Engineer: Which surface does this minibinder cover on its target, a 4'-phosphopantetheinyl transferase family protein from an unclassified Butyrivibrio?

The target sequence is MKIENTLYVMNIDILEDQVQFDLWYDKMPEFRKRKVDALKPHRSKLLSLGAGMLLDKAMKDCGFDDYEIELSENGKPRIKGRGDVFFNISHSGEMVVLGISDKEIGVDIEKVKHFKESLVNYVFMPQDQDLAKELMMSESDMDKVYTRLWTVKESIMKHCGKGISLSPKNILLRLENGKIKASSAACDCEALNLIPYEIDDYQITICSECEDFTLLKPF

The starting design is MAEEIYRALMRELRRILREGERRFREFRRRHRGSPGYEEALKRERQELDGYREYIRSRIRQLEIQ

Co-folded model of the target and the binder:
């Protein structure tokens, strides 16, 4: 079966209803139930359940009646026995997203937020901050610009799968022909597409060699 | 088991955070009284703050997945 490049998006607000929460929880595989149970904050439980719902939906859309999750050596989830299916999950605020492809993929979502100067200086090299200034000539919201660049770096790091050994400082961003491009001595990312989505006050970036992803809001 | 690998990664991220905090304490101990200490201390504190915020972000992403 051919995998359709898809970005699944969900707001967890439907899970604030206890009847809906219980219904979806009961449908989850044991590993997801255990993860939801282990989380103490209520919002964290909703986000984890939402991640499980998106994963189940994506697997059914790919034609899988049954699947097992394993982790790569760097902790990135994969489908056991399916080297031709790649997915990546992210969450922020009340949103959960899942990207799926027949090629490696990284996805990141972030609610627009204010970045402390210390975080900006830790994550963004001078070249990245020059890019931010350039983007602010057409987008005046500094928080939105930095949030976008954050999702770009995180999506690349997730795509490259190097885990904790890859620092955000090792990824340099620039503008090229109106598009954000990245380079790194630590991973080969120059040829990757950095596909932006904006939904409400959230920024989303997909890092993939593929160019187009269908957006789906299944719940 | 997938849960075991996930927990090992979480421990590693927390270890990295503690390492940053330890380096900051060593910096203070080694450099107190040196010329430019106050400016250097301010830079080191800002670096630790950024590092802490970044590592916490990574932990939050992993904890619910």
């Amino acid at each position: 079966m051919k995998i359709e490049n898809t970005l699944y998006v969900m707001n967890i607000d439907i899970l604030e209803d206890q009847v809906q929460f219980d219904l979806w929880y009961d449908k989850m595989p044991e590993f997801r139930k255990r993860k939801v149970d282990a989380l103490k904050p209520h919002r964290s439980k909703l986000l984890s359940l939402g991640a499980g719902m998106l994963l189940d939906k994506a697997m059914k859309d790919c034609g899988f009646d049954d699947y097992e999750i394993e982790l790569s050596e760097n902790g990135k989830p994969r489908i056991k026995g399916r080297g031709d299916v790649f997915f990546n999950i992210s969450h922020s605020g009340e949103m959960v997203v899942l990207g799926i492809s027949d090629k490696e993929i990284g996805v990141d979502i972030e609610k627009v937020k204010h970045f402390k100067e210390s975080l900006v200086n830790y994550v963004f090299m001078p070249q990245d901050q020059d890019l931010a200034k350039e983007l602010m000539m057409s987008e005046s919201d500094m928080d939105k610009v930095y949030t976008r660049l954050w999702t770009v770096k995180e999506s690349i790091m997730k795509h490259c799968g190097k885990g904790i050994s890859l620092s955000p400082k090792n990824i340099l961003l620039r503008l090229e022909n109106g598009k954000i491009k990245a380079s790194s001595a630590a991973c080969d990312c120059e040829a990757l597409n950095l596909i932006p989505y904006e939904i409400d006050d959230y920024q989303i970036t997909i890092c993939s060699e593929c160019e187009d992803f269908t957006l789906l809001k299944p719940f | 088991m997938a849960e075991e690998i996930y927990r090992a990664l979480m421990r590693e991220l927390r270890r990295i955070l503690r390492e940053g905090e330890r380096r900051f304490r060593e910096f203070r101990r080694r450099h107190r009284g040196s010329p430019g200490y106050e400016e250097a201390l301010k830079r080191e504190r800002q670096e630790l703050d950024g590092y802490r915020e970044y590592i916490r972000s990574r932990i939050r992403q992993l904890e619910i997945q």

Analyst: Its two helices cover a mixed surface of strands, helices and loops. The first touches target L71 and I164. The second runs past target Y122 and W150, bringing the binder's C-terminus to target R32, I89 and H91. All structures and outcomes here are model predictions, plausible but unconfirmed by measurement.

Engineer: Each round is compared with the parent, the best design so far. What does I5R do?

Analyst: It ranks better and becomes the parent. In the first helix, I5 simply packs against target L71. Arginine keeps that contact, reaches target S72 and E73, and hydrogen-bonds to the backbone of L71 and S72. Its long chain and polar tip probably suit a strand offering both a greasy side chain and accessible backbone oxygens.

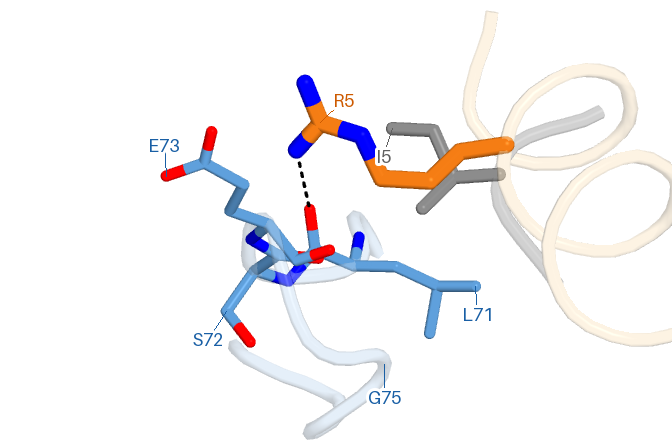
I5R beside target L71, S72, E73 and G75, with the old side chain gray, the new one orange and target residues blue. Here and below, any dashes link polar atoms that lie close in one sampled model; the text follows the consensus of the predictions, so the two can differ.

Engineer: And L62W + I64F?

Analyst: That is a far poorer predicted binder, so the parent stays. Near the end of the second helix, L62 rests on target G75 and I64 against target S44, L47 and H91, and both make backbone hydrogen bonds. The variant has no reliable placement, so its contacts are unknown. One or both rings may be too bulky.

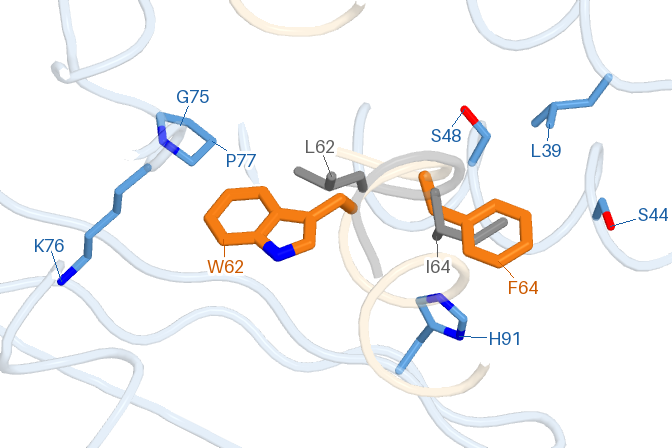
I64F and L62W with target L39, S44, S48, G75, P77 and H91.

Engineer: How does A2V + Y51F fare?

Analyst: The pair is predicted to improve binding and is carried forward. A2 touches only target E70, whereas the larger valine also reaches the hydrophobic I69 and L71. In the second helix, F51 lies against target Y122 just as the tyrosine does. Valine's extra packing is a plausible explanation, but the substitutions are not separated.

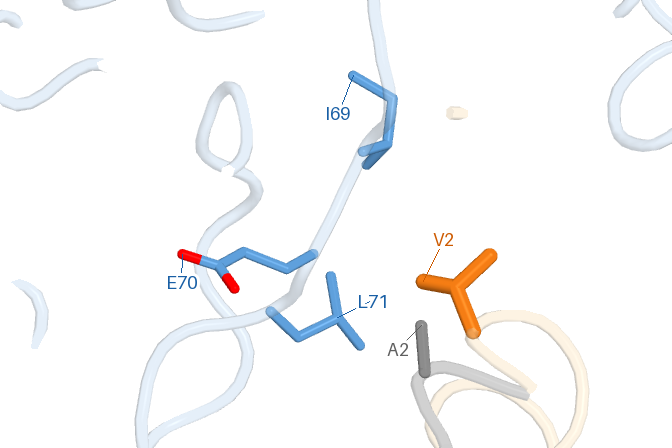
A2V beside target I69, E70 and L71.

Engineer: What about L48Y + Q65N?

Analyst: The ranking hardly moves, and neither is kept. Binder position 48 has no lasting target contact with either residue. At the C-terminus, the shorter asparagine retains the backbone bond to target R32 and the packing on I89. It gives up target P77 but hydrogen-bonds to H91 and the I89 backbone, with no evident net gain.

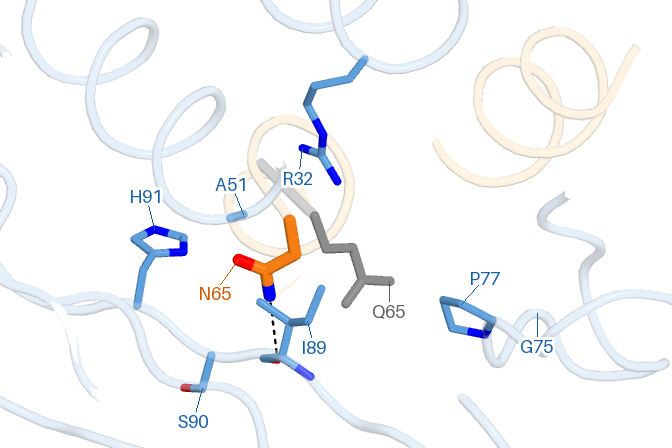
Q65N among target R32, P77, I89, S90 and H91.

Engineer: What comes of F51E + R58Q?

Analyst: It ranks about level with the parent, which stays. Glutamate still packs against target Y122, suggesting that position 51 needs no ring. Further along the second helix, R58 trades its salt bridge with target E154 for a neutral hydrogen bond from glutamine, so that charge pairing looks replaceable.

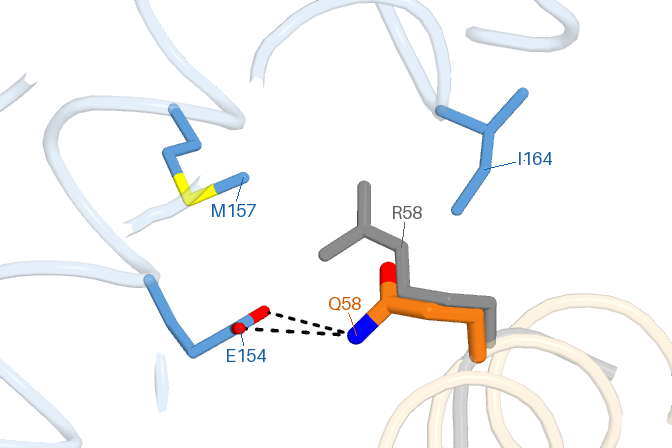
R58Q near target E154, M157 and I164.

Engineer: And E47M alone?

Analyst: Predicted binding is essentially unchanged, and E47 remains. The glutamate, in the second helix, leans on target Y122, while methionine only grazes Y122 and K169. A more hydrophobic side chain seems to find little to hold here.

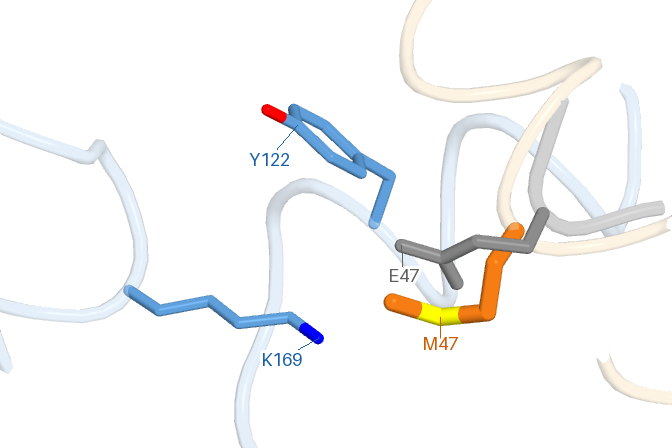
E47M beside target Y122 and K169.

Engineer: How about E53W + I55W + I64D + Q65I?

Analyst: This set ranks worse and is dropped. W53 extends from target L119 to K113, F115 and W150, and W55 keeps the contact with target I164. However, D64 loses isoleucine's packing on target S44, L47 and S48 and its backbone bonds to R32 and S48, hydrogen-bonding to H91 instead. I65 exchanges target I89 for L71. Putting a charge where isoleucine nestles is a likely cost, though any of the substitutions could contribute.

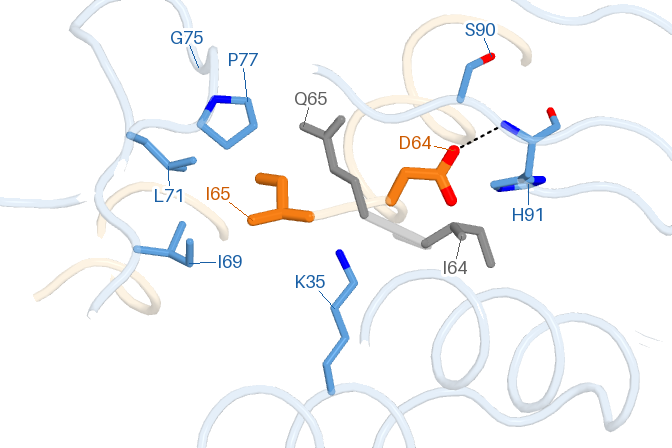
I64D and Q65I with target K35, L71, P77, S90 and H91.

Engineer: What happens with Q46S + D49L + F51E + Q65N?

Analyst: It is neither a better nor a poorer predicted binder, so nothing is adopted. Positions 46 and 49, in the second helix, only brush target S118 before and after. E51 stays on target Y122, and N65 again bonds to target H91 and the I89 backbone. Losses elsewhere, including the binder's R58 salt bridge, may offset those bonds.

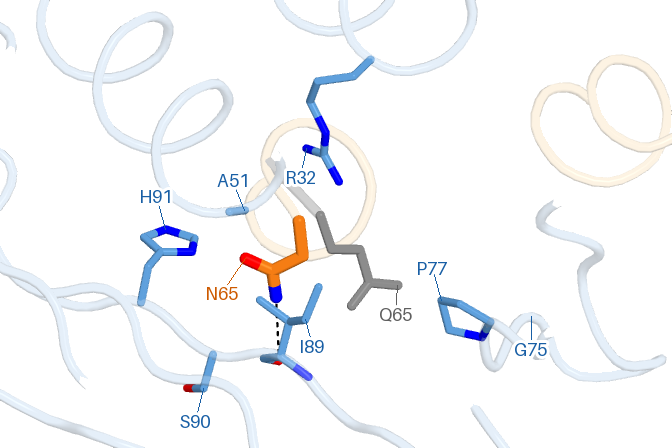
Q65N with target R32, A51, I89, S90 and H91.

Engineer: And V2I + Y6R + I16E + R60H?

Analyst: Together they are predicted to impair binding, and the parent stands. I2 keeps target I69 and L71 but loses E70. Position 16 remains marginal at target I164, while H60 gains a hydrogen bond to target H91. In the first helix, Y6 packs on target L71, whereas R6 puts a positive charge near target K35. Repulsion could contribute, as could the loss of binder E3's salt bridge to target R34.

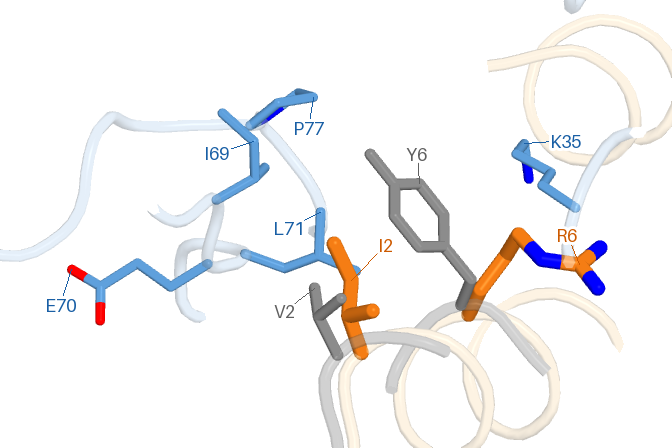
V2I and Y6R near target K35, I69, E70 and L71.

Engineer: What does Y6K + Y54D do?

Analyst: It ranks far worse and is discarded. K6 likewise gives up target L71 and sits near K35. In the second helix, the Y54 ring lies against target Y122, W150, M157 and P168. Aspartate keeps only Y122 of these, adding a hydrogen bond to it, and brings a negative charge near target E154. Both substitutions replace aromatic packing with likely repulsion, so their shares of the loss are unclear.

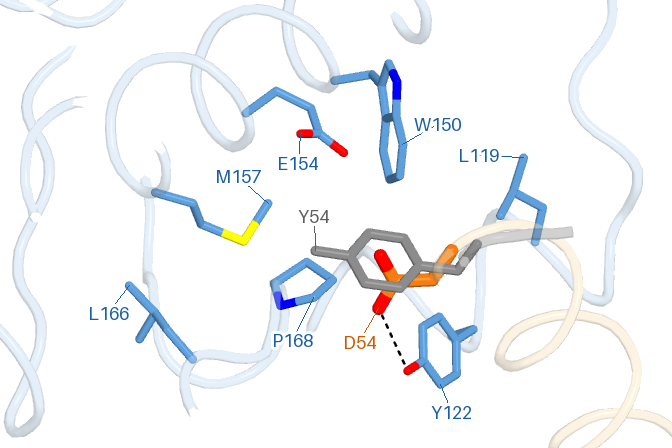
Y54D among target Y122, W150, E154, M157 and P168.

Engineer: How does M10V + Q46S + F51E + Q65N compare?

Analyst: This is a better predicted binder and becomes the parent. Position 10, in the first helix, has no stable target contact either way. S46 skims target S118, E51 keeps target Y122, and N65 makes its bonds to target H91 and I89. Binder Y54 also gains a hydrogen bond to target E154. Yet the same set with D49L in place of M10V shows no gain, and the contacts do not clearly explain the difference.

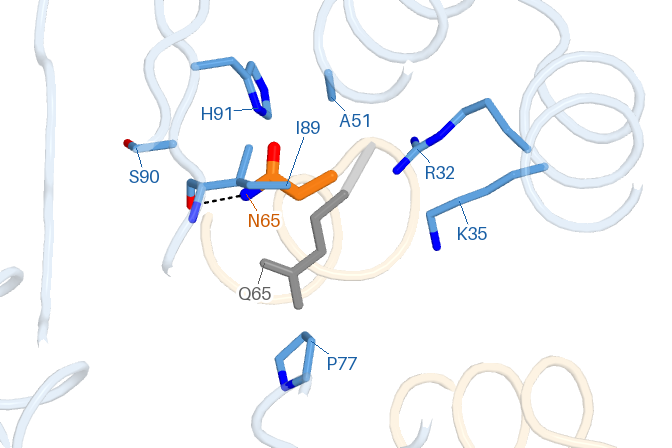
Q65N beside target R32, K35, I89, S90 and H91.

Engineer: What about N65T?

Analyst: It ranks about the same, and N65 stays. Threonine preserves the backbone bond to target R32 and the packing on I89, but loses the hydrogen bonds to H91 and the I89 backbone. Those bonds therefore appear dispensable.

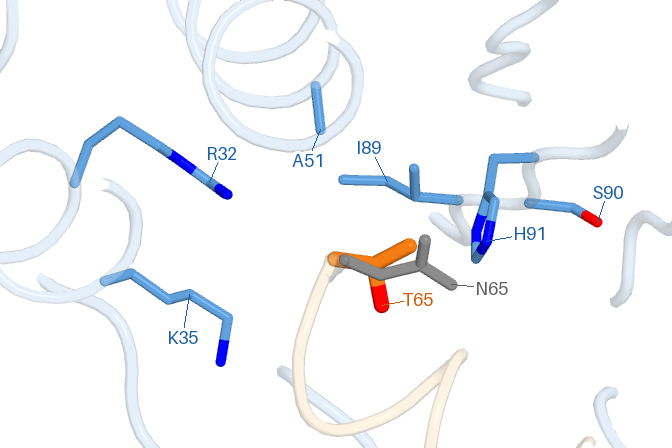
N65T near target R32, I89, S90 and H91.

Engineer: And E51K?

Analyst: Reversing the charge leaves predicted binding much as it is, so the parent keeps E51. Lysine packs against target Y122 as glutamate does. The contact probably uses the side chain's hydrocarbon portion, with little regard for the charge at its tip.

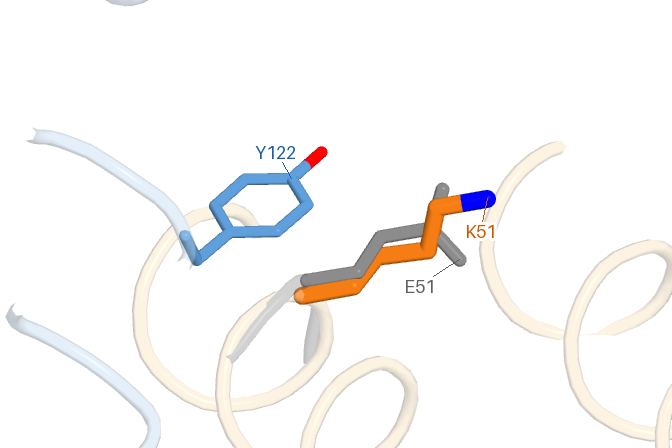
E51K against target Y122.

Engineer: What is the result of E3D + Y6K + E51D + E63D?

Analyst: The combination is predicted to impair binding severely and is set aside. D3 keeps the salt bridge to target R34 but no longer packs on F31. K6 loses target F31 and L71 and again approaches K35. D51 adds a hydrogen bond to target Y122, and position 63 stays peripheral. Y6K is shared with an earlier large drop, which makes it a suspect without isolating it.

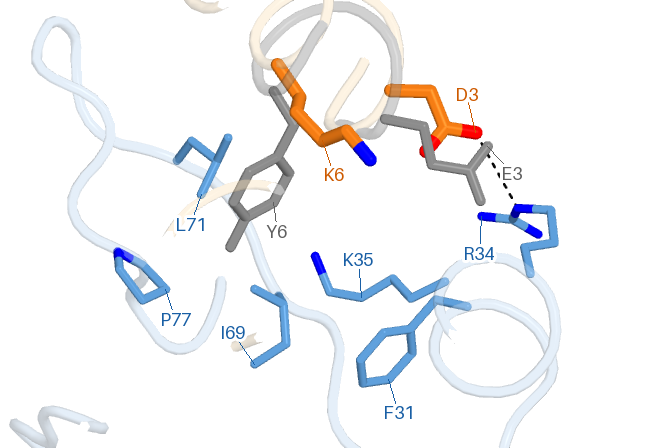
Y6K and E3D with target F31, R34, K35 and L71.

Engineer: How does Y54W do?

Analyst: It ranks alongside the parent and is not taken up. Tryptophan keeps target Y122, W150 and P168 and extends to V123 and M157, but it packs against E154 where tyrosine hydrogen-bonds. The site evidently accommodates a larger ring, with the extra packing perhaps balancing the lost bond.

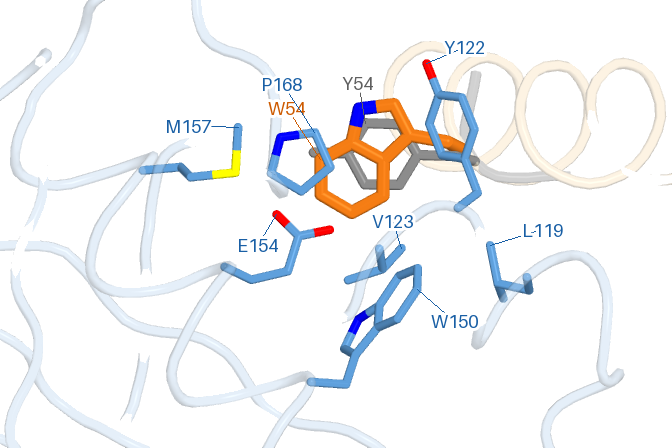
Y54W among target Y122, V123, W150, E154, M157 and P168.

Engineer: And E3Y + D49T + Y54W + N65H?

Analyst: That makes a poorer predicted binder, leaving the parent in place. Y3 packs on target R34 and K35 but forfeits the R34 salt bridge and the F31 contact. T49 settles against target S118, W54 repeats its broad packing, and H65 adds contacts around target S90 and H91. Since Y54W alone is neutral, the cost probably lies in the others or their combination, despite the added contacts.

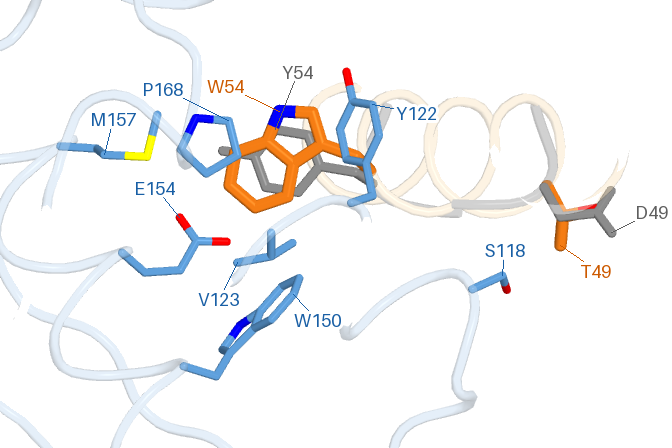
Y54W and D49T with target S118, Y122, W150 and P168.

Engineer: What about Y6F + E12D + E51D + E63K?

Analyst: It ranks worse and is not kept. F6 retains target F31 and L71, D51 hydrogen-bonds to target Y122, and K63 gains packing on target L39. The shorter D12 no longer holds target I164, and the bonds from binder R5 to the target L71 backbone and binder Y54 to target E154 disappear. These scattered losses may add up, but no single cause stands out.

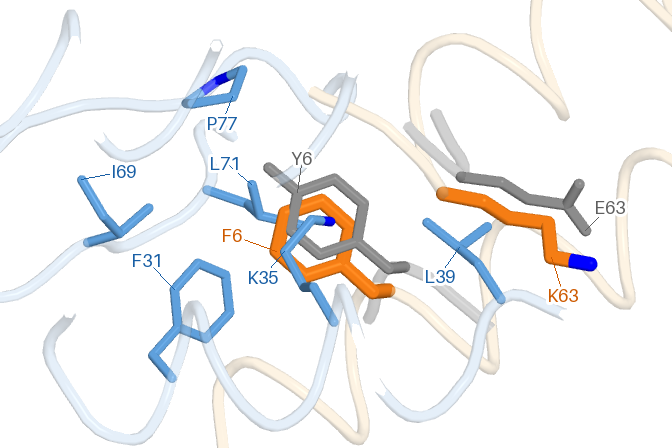
Y6F and E63K near target F31, K35, L39 and L71.

Engineer: Which design is best overall?

Analyst: The one carrying A2V + I5R + M10V + Q46S + F51E + Q65N, with position 51 having begun as tyrosine. It ranks far better than the start, and its interface is predicted with confidence.

Its sequence is MVEERYRALVRELRRILREGERRFREFRRRHRGSPGYEEALKRERSELDGEREYIRSRIRQLEIN

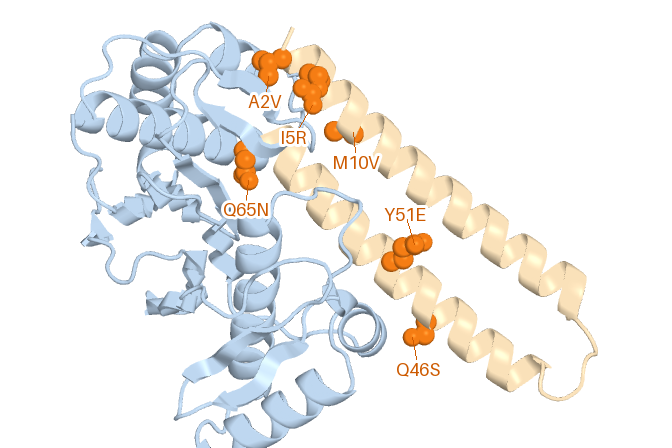
The whole final complex, with the target pale blue, the binder pale orange and side chains that differ from the start as orange spheres.

Engineer: So what does this target want from a binder?

Analyst: On the first helix, the predictions favor arginine at position 5, bonding to the backbone of target L71 and S72. That is the only gain traced to a single substitution. Around it they favor a compact hydrophobic residue at 2 and an aromatic ring at 6, covering target F31 and L71, with glutamate at 3 paired with target R34. Binder E12 and L13 cover target I164.

On the second helix, they favor tyrosine or tryptophan at 54, against target Y122, W150 and P168. They also favor retaining leucine at 62, whose backbone bonds to target K35, and isoleucine at 64, packed among target L39, S44, L47, S48 and H91. Position 51 tolerates a ring or a long side chain of either charge, and 65 accepts asparagine or threonine while its backbone holds target R32.

The predictions argue against positive charge at 6, aspartate at 54 or 64, and bulky rings at 62 and 64 together, although each warning comes from combined substitutions. Matching the local shape and charge appears to matter more than simply adding contacts.